Biochemist: Which surface of our target, the DNA-binding transcriptional repressor PuuR from Hungatella, does this 81-residue minibinder cover?

The target sequence is: MSDFSVIGRIDELCKIRGWSRYKLSQQSGVSMSTIANLYKRTDMPTIPTLMSLCDAFGISLAQFFAPDEYLTLSEEQKNVLKLWDSLNIEGKTLAMTYLKGLARK

The starting binder is: SLEEIIKKIEELRKAGLALAEEFSKQPEKYPQLLPLMTQRAEAKSRLKRLIESGKASEAAIEKALKRYERIIKEIQRIFAS

In silico complex, binder last:
């Protein structure tokens, strides 16, 4: 469990897809030398480079930088969130405690 | 207090998502936001790690939360300027 990093996020997205750095280069049109420099220097990629990588991954820049905030939710999950949003802070605290208890078995 | 911390976390989660979406619309218009988007994501993941550990004090969580909030406010300031 490490903190977010741009290179770590790129690695994660490649791992999900089974992509090597070479495959990433082919899919994104970003040169192998550019990709190698990102990993070697851990520099911030340029915005055009990031856009090309995200296009290859099929995600937006928002999804790139906010992975925890973007989830594909079922209708059941959406209904749970609607109920959650209707609770005051005290109610949310009680609901979270109850859910944690159920999740432990 | 714990109630205040929970309320602030949800407020900042919604703000952070909205800011990431706004940046994503025209990222080349705000090049100075690229490092701030990275800093926001780093601060969010650190806050998440502290909370999920179950071992962090309320003071440690508050400190991480204030850092996360400062980054969000700076991003908001840039969009407003």

Structural biologist: It covers a hydrophobic patch, including F4, M44, I47, L61, A62 and F65, bordered by the acidic D3, D68 and E69. The first two of the binder's three helices make the contacts. All structures and binding outcomes here are computed estimates, and none has been measured.

Biochemist: The first candidate is M37Q. What does that replacement do?

Structural biologist: Binder M37, in helix 2, rests against target F65. The prediction is about level, so the starting binder remains the working design. Glutamine also reaches F65, suggesting that a polar side chain of similar length can serve here.

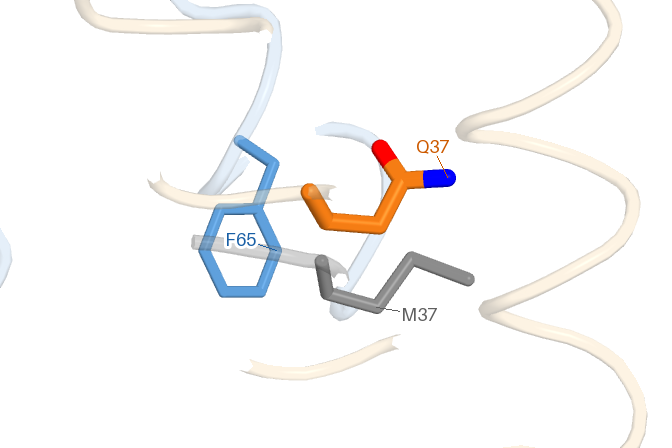
M37Q beside target F65, with the old side chain gray, the new one orange and target residues blue. These views use one predicted model apiece and draw its polar contacts as dashes; the text follows the consensus of the predictions, so the two can differ.

Biochemist: What about L34G, in the same helix?

Structural biologist: L34 nestles among target M44, I47 and F65. Predicted affinity falls, and leucine stays. The variant cannot be placed reliably on the target. Glycine probably leaves a hydrophobic gap and may also loosen the helix.

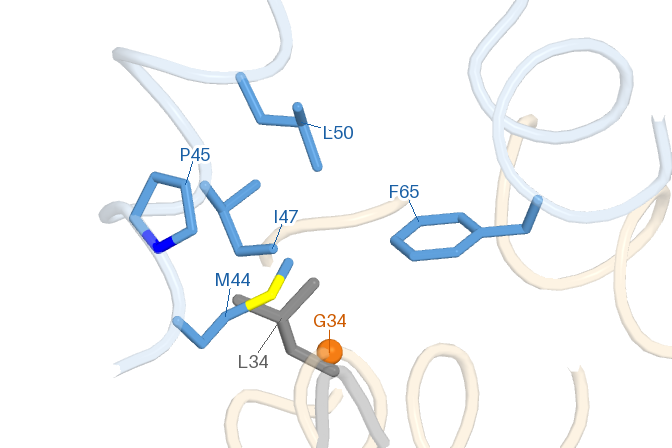
L34G with target M44, P45, I47, L50 and F65.

Biochemist: And P27A, in helix 1?

Structural biologist: P27 touches target I47, M51 and L61. This candidate comes out ahead in the prediction and becomes the working design. Alanine keeps only I47, which binder F23 now meets and binder E28 leaves. Removing proline may let the helix settle more comfortably against the patch.

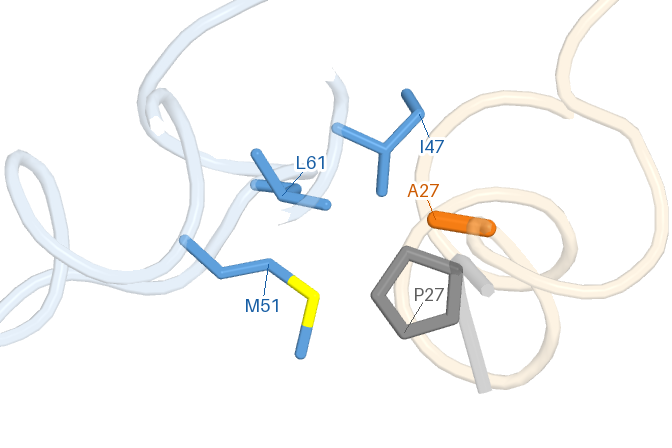
P27A with target I47, M51 and L61.

Biochemist: How do F23M and E42Q fare together?

Structural biologist: F23 lies against target I47 and F65, while E42, in helix 2, only grazes target D3 and F4. The calculation strongly disfavors the pair, which is dropped. No dependable binding geometry emerges. Losing the aromatic ring is a plausible cause, but neither replacement is tested alone.

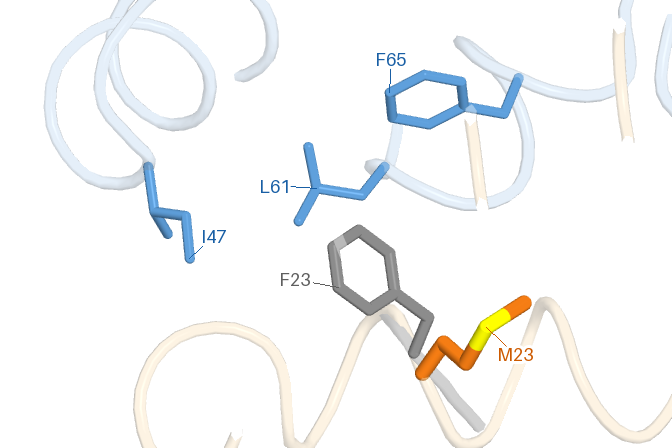
F23M with target I47, L61 and F65.

Biochemist: What happens with I9F?

Structural biologist: I9, in helix 1, has no consistent contact with the target. Predicted affinity rises, and F9 joins the working design. It stays off the target too, though binder R13 trades a salt bridge with target D85 for one with E69, and binder K44 pairs with target D68. The effect may be indirect, as F9's own contacts don't explain it.

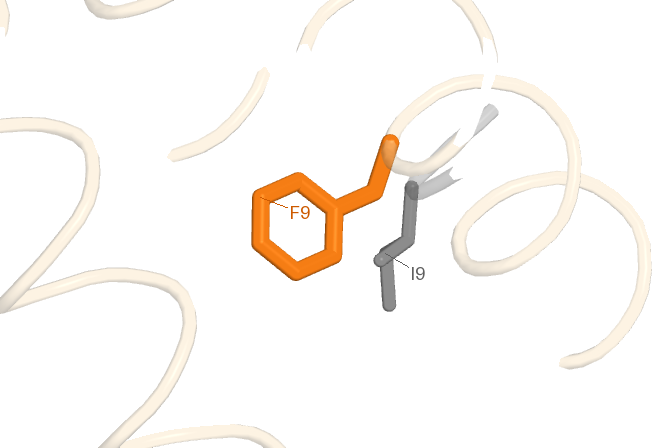
I9F, with no target residue close enough to draw.

Biochemist: What about E28R with T38V?

Structural biologist: In the working design, E28 touches target M51 and T38 touches target F4. The pair is predicted to boost binding, and both are kept. R28 still meets M51, while V38 contacts target V6, M44 and F65. Valine swaps threonine's hydroxyl for a methyl, which likely suits those nonpolar neighbors, and arginine may complement the target's acidity. Their contributions can't be separated.

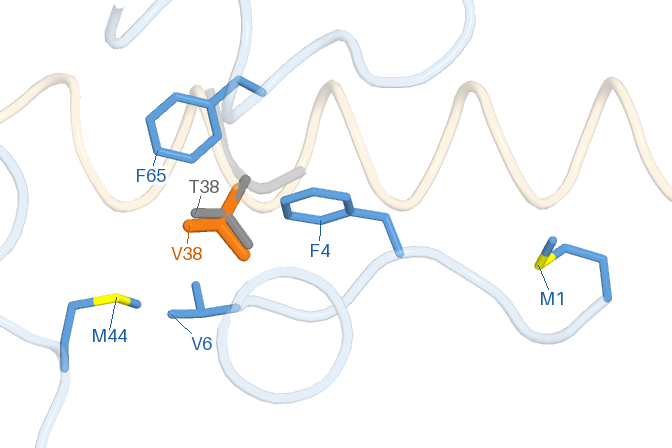
T38V with target M1, F4, V6, M44 and F65.

Biochemist: And A20F with R28F, both in helix 1?

Structural biologist: A20 sits against target A62, and R28 against target M51. This candidate comes out far behind in the prediction and is set aside. F20 reaches target A62 and A66, and F28 reaches I47, P48 and M51. However, binder F23 loses target F65, and binder S24 loses its packing and backbone hydrogen bond with target L61. One or both rings may wedge the helix out of position.

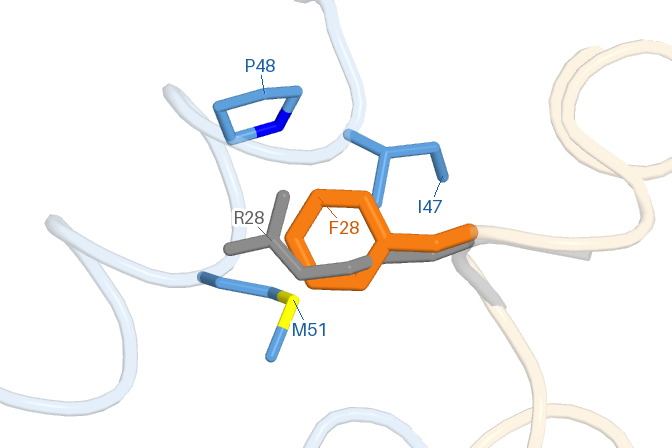
R28F with target I47, P48 and M51.

Biochemist: What does I61L do in helix 3?

Structural biologist: Binder I61 makes no lasting target contact. Predicted binding is essentially unchanged, so isoleucine stays. Leucine is chemically similar and likewise sits outside the interface.

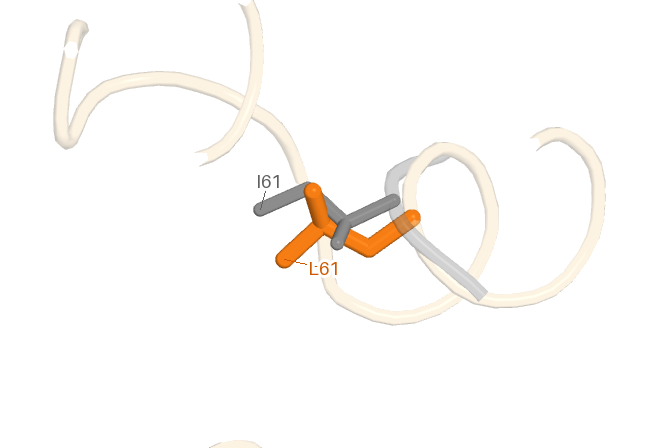
I61L, with no target residue near enough to show.

Biochemist: How about the charge reversal E22R?

Structural biologist: E22, in helix 1, has no regular partner on the target. The calculation shows no clear preference, and the working design stands. Arginine finds no partner either, while the salt bridge from binder K44 to target D68 disappears without evident cost.

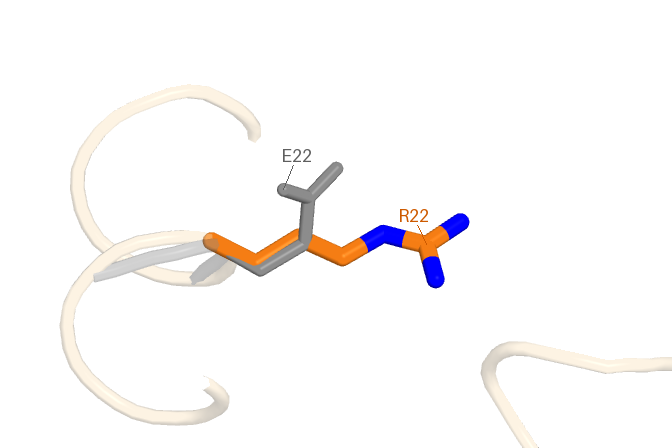
E22R, with the old binder laid onto the new pose and no target residue close enough to draw.

Biochemist: What comes of R40Y plus I78V?

Structural biologist: R40, in helix 2, hydrogen-bonds to the backbone of target F65, while I78, in helix 3, is off the interface. The pair roughly ties in the prediction and isn't adopted. Y40 just brushes target F65 and A66, and V78 remains unengaged. New packing of binder A41 on target F65, and binder K44 on target D68 and E69, may offset the lost bond.

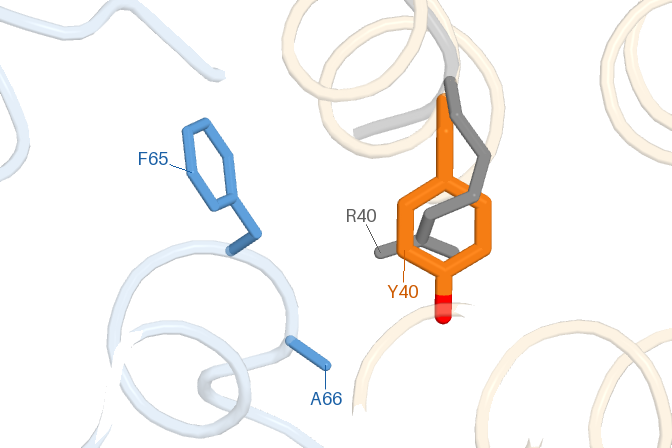
R40Y with target F65 and A66.

Biochemist: And A60E with Y68F?

Structural biologist: Neither of these binder residues in helix 3 steadily touches the target. Predicted affinity hardly moves, so neither replacement is kept. The new side chains also stay clear. Binder F23 loses target F65, and binder R46 its salt bridge with target D3, apparently with little consequence.

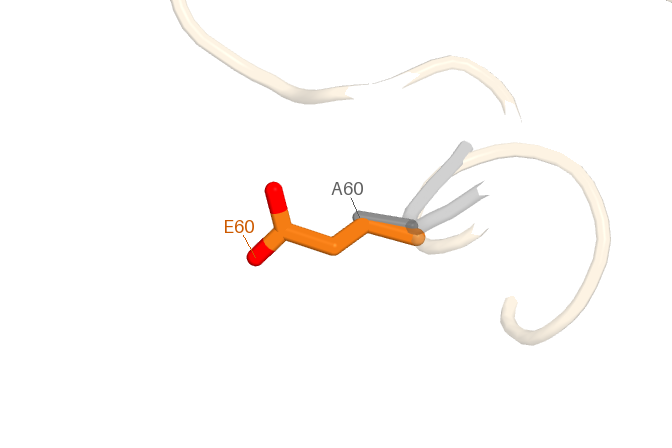
A60E, with no target residue within drawing range.

Biochemist: What about A15K?

Structural biologist: A15 is in helix 1 but outside the contact surface. The computed result is about even, and alanine stays. Lysine gains no stable partner, so its charge probably adds little here. Elsewhere, binder E21 picks up target A62 and binder F23 leaves target F65.

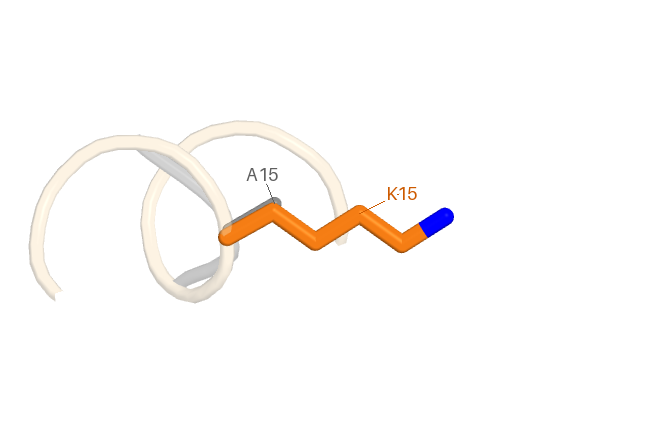
A15K, with no target residue close enough to appear.

Biochemist: Suppose R40Y comes with R70S?

Structural biologist: R40 has its backbone bond to target F65, and binder R70, in helix 3, has no persistent target contact. The prediction is level, leaving the working design intact. Tyrosine again skims F65 and A66, the extra packing by binder A41 and K44 returns, and S70 stays clear. Binder S24 loses its hydrogen bond to target A62, and binder R46 its packing on target D3. Gains and losses may cancel.

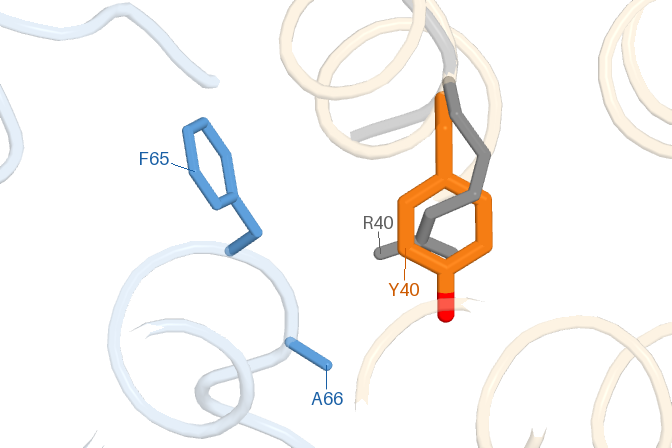
R40Y beside target F65 and A66.

Biochemist: How do P31F and A41V fare in helix 2?

Structural biologist: P31 lightly touches target I47, and A41 rests on target F4. Predicted affinity falls sharply, and both are discarded. There is no trustworthy model of this complex. Valine might crowd F4, or phenylalanine might disturb the start of the helix.

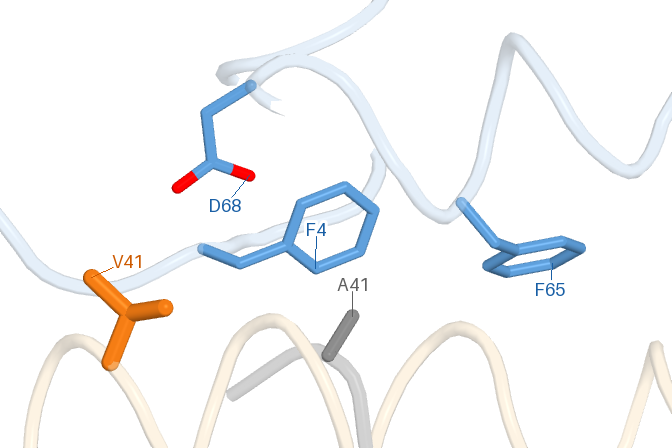
A41V, with the variant laid onto the earlier design's pose, beside target F4, F65 and D68.

Biochemist: And R70S alone?

Structural biologist: Binder R70 lies outside the interface. The calculation neither favors nor disfavors serine, so arginine remains. No contacts change, suggesting that this replacement was also a bystander alongside R40Y.

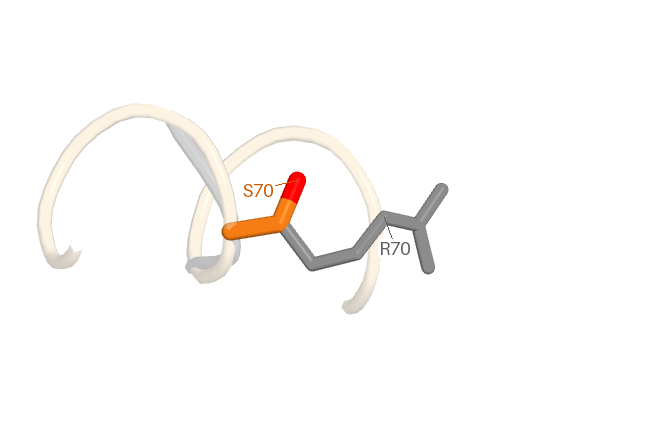
R70S, with no target residue near enough to draw.

Biochemist: What about S24P with R49H?

Structural biologist: S24, in helix 1, fits against target L61 and A62 and hydrogen-bonds to their backbone. R49, in helix 2, forms a salt bridge with target D3. The pair is predicted to diminish binding greatly and isn't retained. Its placement on the target is uncertain. Proline lacks serine's hydroxyl and can kink a helix, while histidine is shorter than arginine and mostly neutral, so either could be responsible.

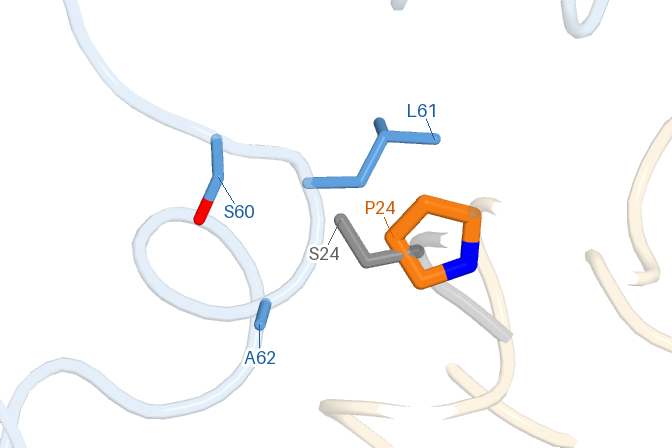
S24P with target S60, L61 and A62.

Biochemist: Which design is best overall?

Structural biologist: The one carrying I9F, P27A, E28R and T38V. It scores far above the start in the prediction, and its interface is modelled with confidence.

Its sequence is: SLEEIIKKFEELRKAGLALAEEFSKQARKYPQLLPLMVQRAEAKSRLKRLIESGKASEAAIEKALKRYERIIKEIQRIFAS

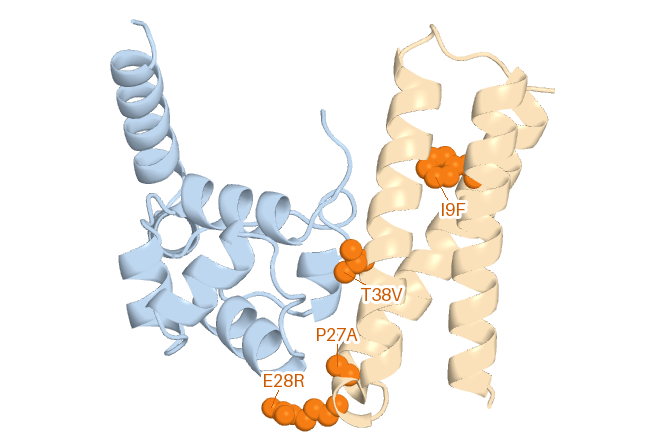
The final complex, with the target pale blue, the binder pale orange and side chains that differ from the start as orange spheres.

Biochemist: So what does this target want from a binder?

Structural biologist: The predictions favor a closely fitted nonpolar center, with binder F23, L34 and V38 covering the patch around target M44, I47 and F65. Position 37 accepts methionine or glutamine. Small residues complete the fit: alanine at 20, 27 and 41, and serine at 24 for hydrogen bonds to the target's backbone. Binder L17 and E21 add packing and a hydrogen bond at target Y70.

Around the rim, the favored design uses positive side chains: R13, K44 and K48 toward target D68 and E69, and R46 and R49 toward target D3. R28 and V38 are supported only as a pair. F9 helps in the calculation without steadily touching the target, though the other replacements outside the interface make little difference.

The predictions argue against glycine at 34. They also caution against added bulk at 20, 28, 31 or 41, proline at 24, and losing the ring at 23 or the charge at 49, although each of those warnings rests on a paired replacement.